Side-chain replacements in a minibinder against a phage protein

The target is a phage protein with this sequence: MELTFKDLKEKRTKLVEAQWNLQDKLQEKASELLREYSGSLDLTSREWTGSDGTRWPYVDIGIWEEEGKFFPVLIPQLNMDSRYHLNFVIATTLDDSPLTGGYRQGVSISLWYENSSFYAEVGSGDDVSRFSVSSQLGGFYQVCNAIKALISSSMDRAMPDIPAN

The binder starts as: MEELLEMLQNVARKYFLPAGEYRELERMWKAIKNDPNSTEKDREELRKAIIEAAEKYEKLDKALQ

Structure prediction before any mutation:
């Protein structure tokens, strides 16, 4: 059987459709993670109000830009990398004071499928945790705890030595 | 029209709207924007759909908390 232009074009069309379908599935999982994570924080409001009246989310999704700067994006704007991993940042606001607020701690997330199993990775560099994630509701429980643990431990490491004794 | 897109984006951000639901609403917005015969009724229907999406996920978020 000889390959023709038509055969190659049809194969590319099927490849592109499969890539889009996979990206949609990963984006849906990102939405689920964000909802489970935000819910686990026991927030009384999903937003806080800045000094100029602007409403800001406590939990946001985005990407790292240059120098580790968080840049918010919408979930549909996320794209898979060449390994078919969806990479993004979950930012959590830890200071909601109207005059001084807006400090956000970002945590890197990677989501992917491997051999029909779903995986999540939390963190970057030397602090990375990998989880096999259940498709059931609450399947992100360990991932959510890992995000909180990274935020908590980063503050522990930044705590100055205070002569308490 | 740009106010409606901003409204959609704010709802999507606030409630982590699933990508498929966002794209469907965005398609509606683009269709209205690009149609010279679109009416205020069309825009109000889109506004209602965006509000309904927000209400749906507000209820779901409360059930998860």
């Amino acid at each position: 059987m000889e390959l023709t232009f038509k055969d190659l074009k049809e194969k590319r069309t099927k490849l592109v459709e499969a890539q889009w379908n996979l990206q949609d599935k990963l984006q849906e999982k990102a939405s689920e993670l964000l909802r489970e994570y935000s819910g686990s924080l026991d927030l009384t409001s999903r937003e806080w109000t800045g000094s100029d009246g602007t409403r800001w989310p406590y939990v946001d999704i985005g990407i790292w830009e240059e120098e580790g700067k968080f840049f918010p994006v919408l979930i549909p704007q996320l794209n898979m990398d060449s390994r078919y991993h969806l990479n993004f940042v979950i930012a959590t606001t830890l200071d909601d004071s109207p005059l001084t607020g807006g400090y956000r701690q970002g945590v890197s997330i990677s989501l992917w499928y491997e051999n029909s199993s779903f995986y999540a990775e939390v963190g970057s560099g030397d602090d990375v945790s990998r989880f096999s994630v259940s498709s059931q509701l609450g399947g992100f429980y360990q991932v959510c705890n890992a995000i909180k643990a990274l935020i908590s431990s980063s503050m522990d490491r930044a705590m100055p030595d205070i002569p308490a004794n | 029209m740009e106010e409606l897109l901003e409204m959609l984006q704010n709802v999507a951000r606030k409630y982590f709207l699933p990508a498929g639901e966002y794209r469907e609403l965005e398609r509606m917005w683009k269709a209205i924007k690009n149609d010279p015969n679109s009416t205020e009724k069309d825009r109000e229907e889109l506004r209602k759909a965006i509000i309904e999406a927000a209400e749906k996920y507000e209820k779901l978020d409360k059930a998860l908390q």

All structures and effects on binding described here are computed predictions, not laboratory measurements.

1. Q: The template, meaning the best design so far, is initially the starting binder. Its loop residue Phe16 lies against the target's Leu34, Arg35 and Val59, with backbone hydrogen bonds to Ser31 and Arg35. What does methionine in place of Phe16 do to binding? A: It greatly weakens predicted binding, and the template stays. The variant cannot be placed reliably on the target, so its contacts are unknown. A flexible chain probably fills this partly hydrophobic site less well than a flat ring.

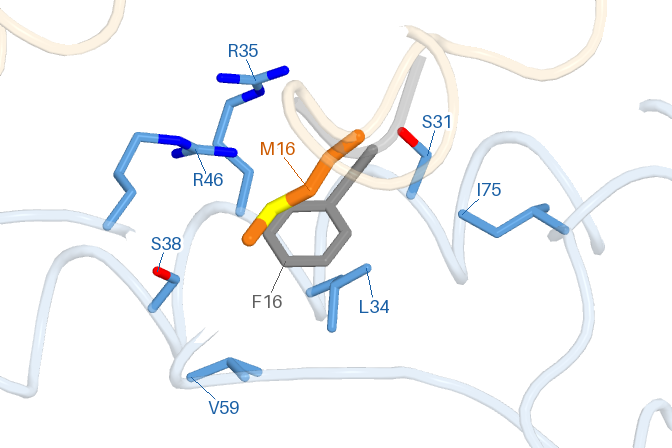
Methionine (orange) in place of Phe16 (gray), with the target's Leu34, Arg35 and Val59 among the residues in blue. Throughout, dashed lines are the polar contacts of just the one model drawn; only those that persist from model to model count as bonds in the text.

2. Q: Ala19, in helix 2, touches the target's Gln27 and Pro76. True or false: with proline in place of Ala19, the binder no longer binds as well as the template. A: False; it is predicted to bind better, and Pro19 is carried forward. The ring meets the target's Gln27 and Glu28. Proline suits the beginning of a helix and may stiffen the turn out of the binding loop.

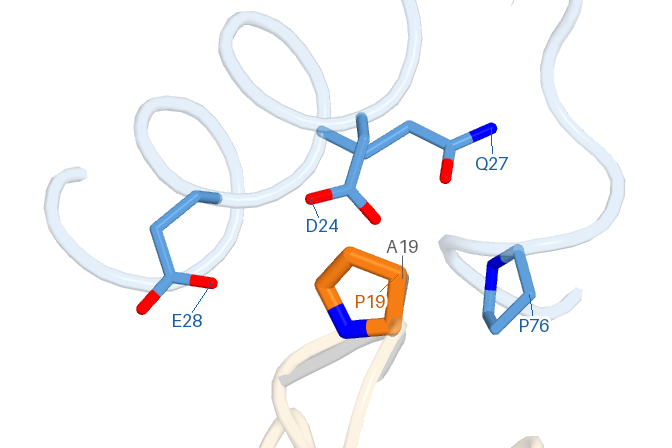
Proline in place of Ala19, with the target's Gln27, Glu28 and Pro76.

3. Q: Asp61, in helix 3, forms a salt bridge with the target's Arg46. Is the binder worse with glutamate in place of Asp61? A: No, predicted binding improves, and Glu61 joins Pro19 in the template. Glutamate keeps the bridge and hydrogen-bonds to the target's Ser38 and the backbone of Gly39, probably thanks to its longer reach. The binder's Glu58 now pairs with Arg46 too, and its Leu64 meets the target's Arg35 and Glu36, although hydrogen bonds from Phe16 to Arg35 and Arg23 to Gln27 disappear.

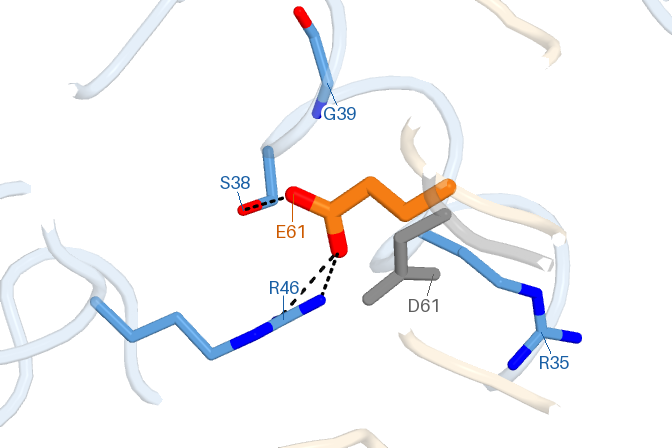
Glutamate in place of Asp61, with the target's Ser38, Gly39 and Arg46.

4. Q: Arg13, in helix 1, touches the target's Pro57 and Pro72 and forms a salt bridge with Asp60, close to the like-charged Arg104. What does tryptophan in place of Arg13 do to binding? A: Nothing notable; predicted binding holds steady, and Arg13 stays. Tryptophan lies against the target's Trp56 and Pro57 and hydrogen-bonds to Asp60. These contacts, and relief from repulsion, may offset the loss of its own salt bridge and that of the binder's Glu58.

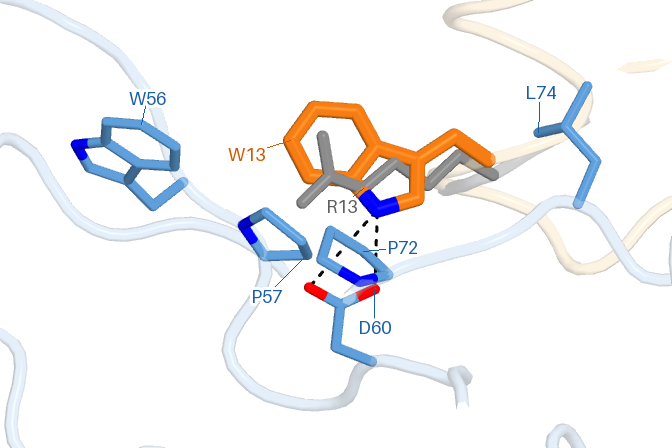
Tryptophan in place of Arg13, with the target's Trp56, Pro57 and Asp60.

5. Q: Glu58, in helix 3, pairs with the target's Arg46. True or false: with lysine in place of Glu58, the binder falls behind the template. A: True, it is predicted to bind far less well, so Glu58 stays. Lysine only grazes Arg46. The likely cause is that attraction between opposite charges has become repulsion.

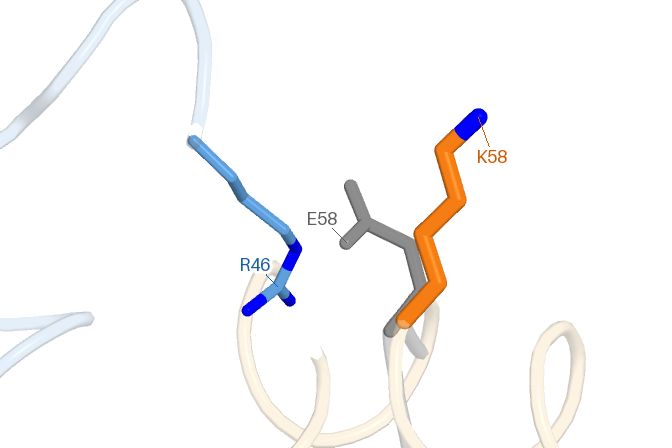
Lysine in place of Glu58, with the target's Arg46.

6. Q: Leu17, in the loop, brushes the target's Ser31 and Ile75. Is the binder worse with proline in place of Leu17? A: Yes, predicted binding is much worse, and Leu17 remains. Pro17 gains a backbone hydrogen bond to Ser31, but the binder's Phe16 leaves the target's Ser38, and its Gln9 leaves Leu74. Proline's restricted backbone may distort the loop.

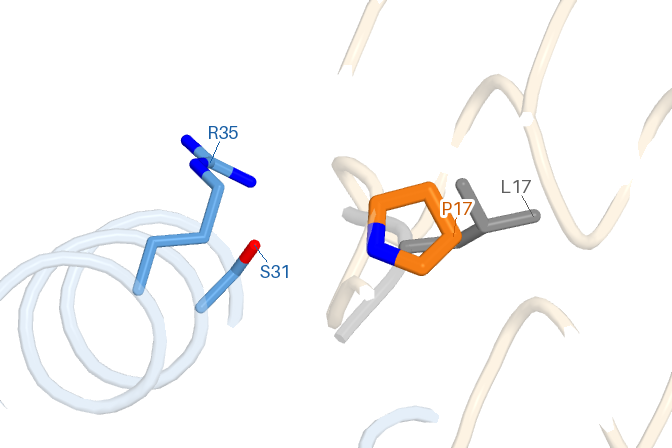
Proline in place of Leu17, with the target's Ser31 and Arg35.

7. Q: Arg23, in helix 2, forms a salt bridge with the target's Asp24. What does lysine in place of Arg23 do to binding? A: Predicted binding changes little, and the template keeps arginine. Lysine, also long and positive, makes the same bridge, though this alone does not show that the bridge matters.

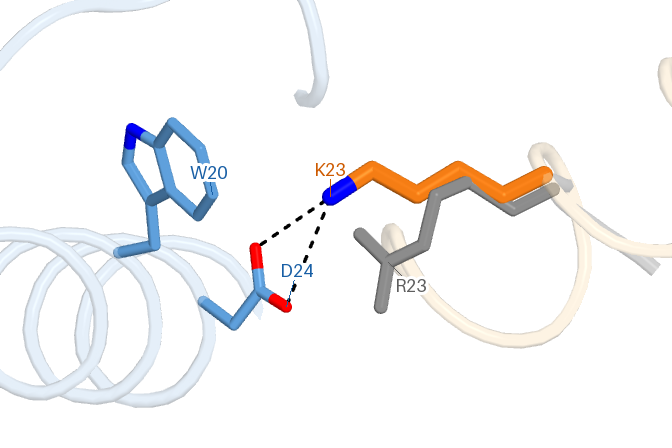
Lysine in place of Arg23, with the target's Trp20 and Asp24.

8. Q: In the current template, Phe16 nestles among the target's Leu34, Arg35, Ser38 and Val59, its backbone bonded to Ser31. True or false: with tryptophan in place of Phe16, the binder binds less well. A: False; it is expected to bind about as well, and Phe16 stays. Tryptophan preserves those contacts and reaches the target's Arg46 and Ile75, while the binder's Glu58 loses its salt bridge and Glu61 its packing against Ser38. The site seems to accept a larger ring, with gains and losses balancing.

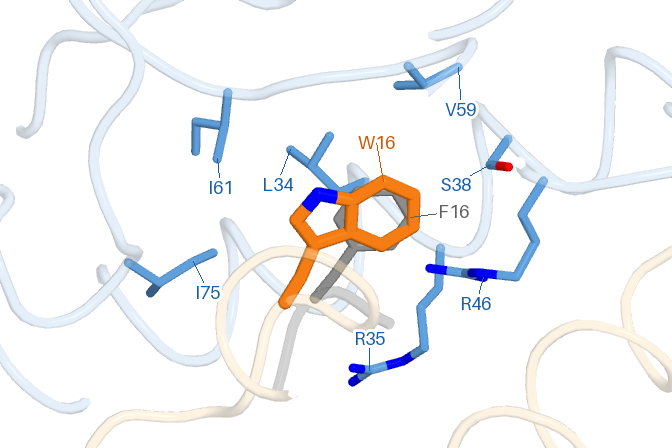
Tryptophan in place of Phe16, with the target's Leu34, Arg35, Arg46, Val59 and Ile75.

9. Q: Is the binder worse with histidine in place of Arg23, the partner of the target's Asp24? A: No, predicted binding is about the same, and the template is unchanged. Histidine gives up the salt bridge and only skims the target's Pro76, while the binder's Pro18 settles against Glu28. The bridge apparently contributes little.

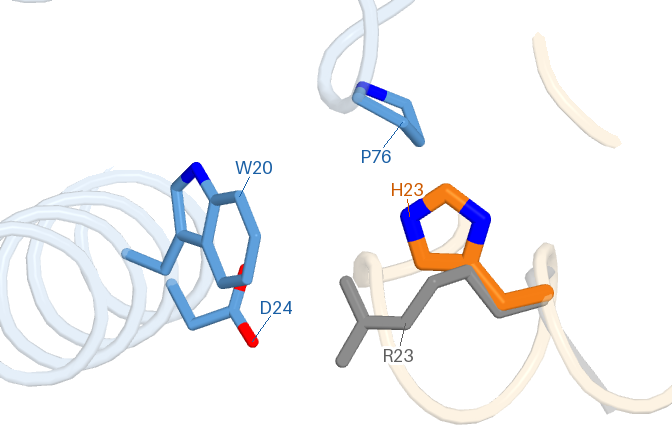
Histidine in place of Arg23, with the target's Asp24 and Pro76.

10. Q: What does glutamine in place of Glu58, which pairs with the target's Arg46, do to binding? A: It weakens predicted binding, so glutamate is retained. Glutamine is similar in size but neutral, and makes no lasting target contact. Neutral being worse and positive far worse suggests that charge matters here, even though the bridge itself vanishes without a net penalty in both tryptophan variants.

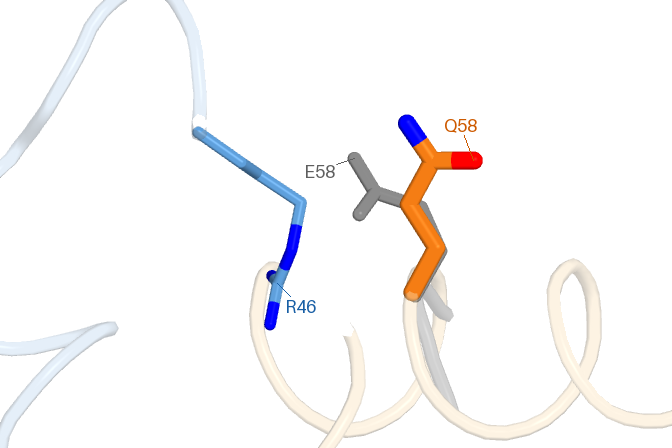
Glutamine in place of Glu58, with the target's Arg46.

11. Q: Pro18, in the loop, makes only slight contact with the target's Glu28 and Ser31. True or false: with leucine in place of Pro18, the binder no longer matches the template. A: True, predicted binding falls sharply, and Pro18 stays. Leucine rests against Glu28 and the loop gains backbone hydrogen bonds, but the binder's Phe16 and Glu61 lose contacts with the target's Ser38, and Glu58 parts from Arg46. Proline probably serves to hold the loop's shape.

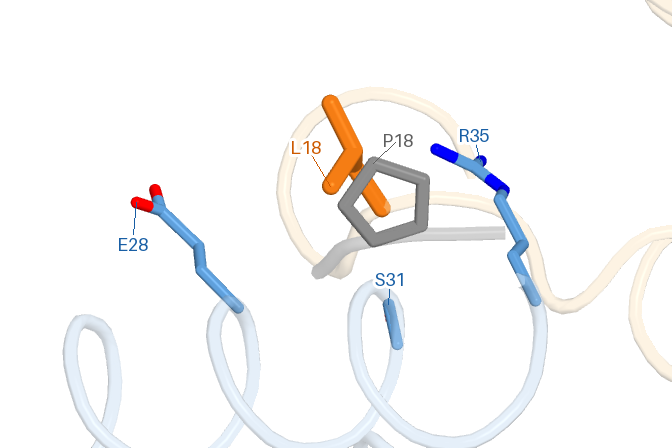
Leucine in place of Pro18, with the target's Glu28, Ser31 and Arg35.

12. Q: Ala12, in helix 1, just reaches the target's Leu74. Is the binder worse with tyrosine in place of Ala12? A: Yes, it is predicted to be far worse, and alanine remains. Tyrosine covers the target's Leu74, Ile75 and Pro76 and hydrogen-bonds to the Ile75 backbone. However, the binder's Gln9 loses Leu74 and Phe16 stops packing against Arg35, suggesting that the bulky ring pushes its neighbors out of position.

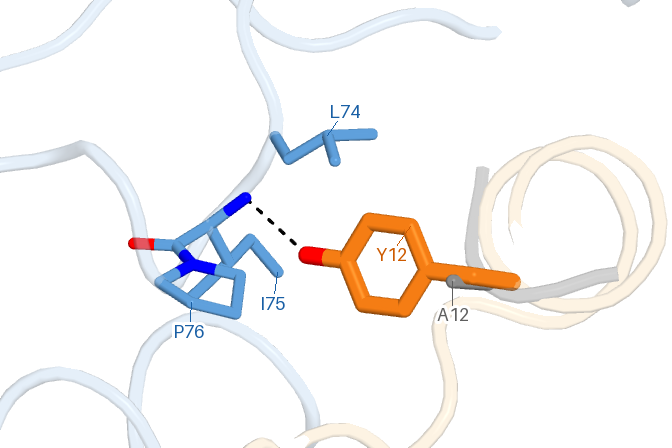
Tyrosine in place of Ala12, with the target's Leu74, Ile75 and Pro76.

13. Q: Leu60, in helix 3, lightly contacts the target's Arg35. What does tyrosine in place of Leu60 do to binding? A: It lowers predicted binding and is not kept. Tyrosine finds no stable partner on the target, and the binder's Glu61 no longer lies snugly against the target's Ser38 and Gly39. The larger ring may shift how helix 3 sits.

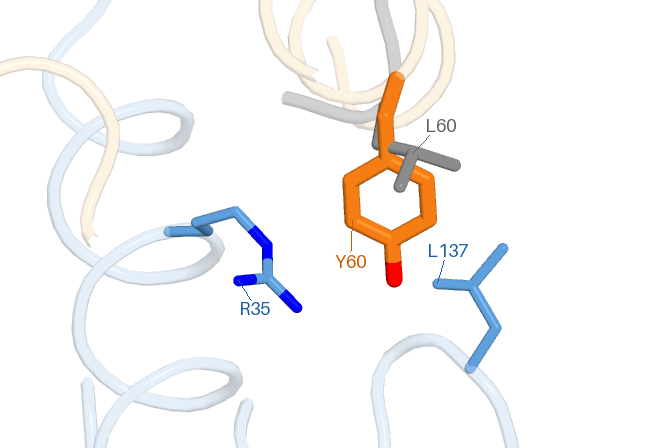
Tyrosine in place of Leu60, with the target's Arg35 and Leu137.

14. Q: Gly20, in helix 2, grazes the target's Glu28. True or false: with arginine in place of Gly20, the binder binds less well than the template. A: False; computed binding is much the same, and Gly20 stays. Arginine only brushes the target's Asp24 and Glu28. Their charges complement its own, but no salt bridge forms, which may explain the lack of benefit.

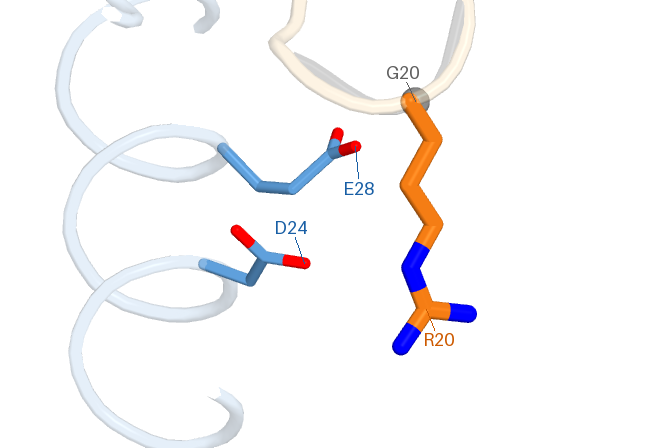
Arginine in place of Gly20, with the target's Asp24 and Glu28.

15. Q: Is the binder worse with tyrosine in place of Phe16, whose ring sits among the target's Leu34, Arg35, Ser38 and Val59? A: Yes, predicted binding is worse, and phenylalanine remains. Tyrosine hydrogen-bonds to the Val59 backbone but loses Ser38, and the binder's Glu61 loses packing against Ser38 and Gly39. Since tryptophan is tolerated, size alone is an unlikely cause; satisfying the hydroxyl may pull the ring into a poorer position.

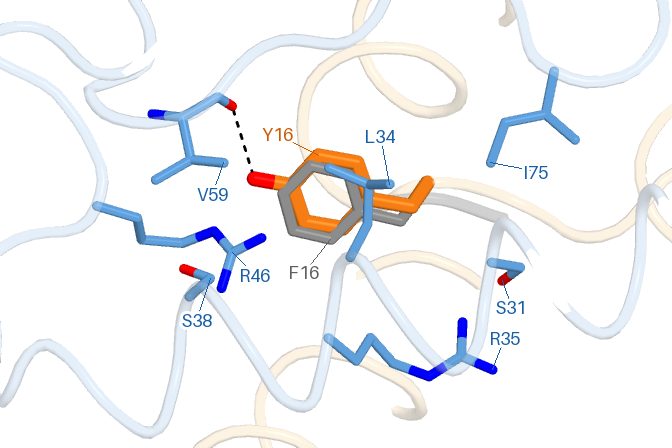
Tyrosine in place of Phe16, with the target's Leu34, Arg35, Ser38 and Val59.

16. Q: With Pro19 and Glu61 now present, what does methionine in place of Phe16, the ring beside the target's Leu34 and Val59, do to binding? A: It again weakens predicted binding greatly and is dropped. Methionine touches the target's Leu34, Arg35 and Ser38 but misses Val59 and the Ser31 hydrogen bond. The binder's Tyr15 and Glu58 lose their hold on Arg46, and Tyr57 leaves Arg35. An aromatic ring probably helps seat the surrounding interface.

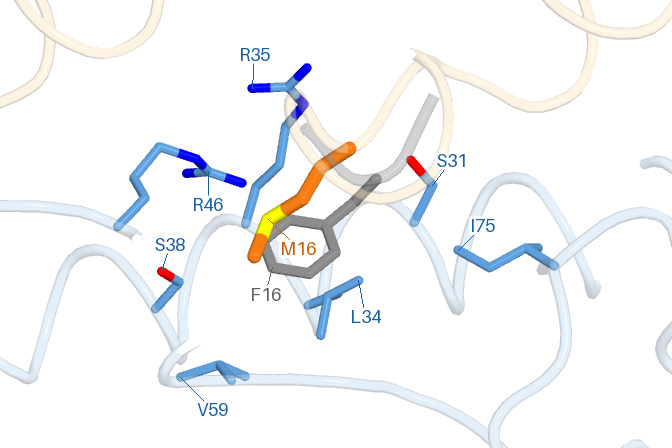
Methionine in place of Phe16, with the target's Leu34, Arg35, Ser38 and Val59.

17. Q: Glu61 pairs with the target's Arg46 and hydrogen-bonds to Ser38 and Gly39. True or false: with asparagine in place of Glu61, the binder falls short of the template. A: True, it is predicted to bind far less well, and Glu61 stays. Asparagine lies against the target's Arg35 and Arg46 without the salt bridge or those hydrogen bonds. Alongside the aspartate result, this suggests that both charge and reach count.

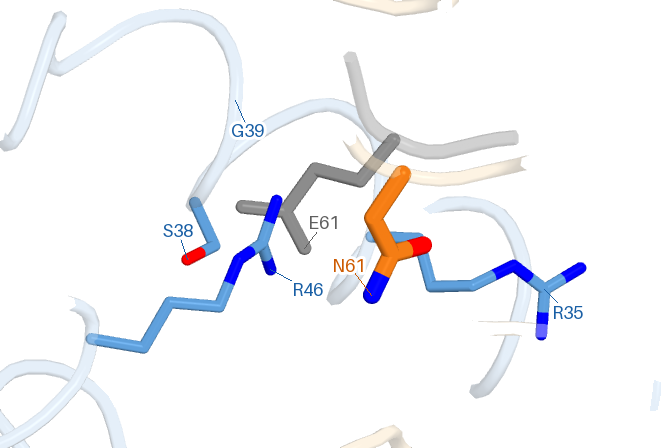
Asparagine in place of Glu61, with the target's Arg35, Ser38, Gly39 and Arg46.

The best design overall has proline in place of Ala19 and glutamate in place of Asp61. It is predicted to bind far better than the start, with a confidently modelled interface.

Its sequence is: MEELLEMLQNVARKYFLPPGEYRELERMWKAIKNDPNSTEKDREELRKAIIEAAEKYEKLEKALQ

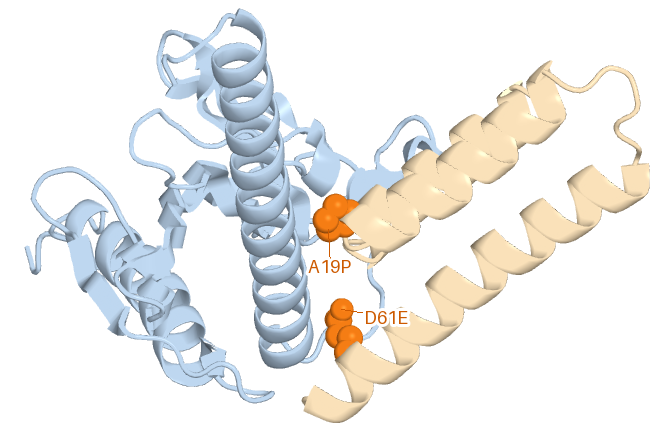
The final complex, with the target pale blue, the binder pale orange and the changed side chains as orange spheres.

Against this target, the predictions favor phenylalanine or tryptophan at binder position 16, seated among the target's Leu34, Arg35 and Val59. They favor negative charge facing the target's Arg46, from glutamates at binder positions 58 and 61, the latter long enough to reach Ser38 and Gly39. Prolines suit binder positions 18 and 19, probably by steadying the turn into helix 2. The binder's Lys14, Tyr15, Tyr22, Tyr57 and Leu64 also line the interface but are untested, while positions 13, 20 and 23 tolerate the replacements tried.

The predictions argue against methionine or tyrosine at binder position 16, proline at 17, leucine at 18, tyrosine at 12 or 60, and removing the negative charge at 58 or 61. New contacts at one position often bring no predicted gain when established contacts elsewhere give way.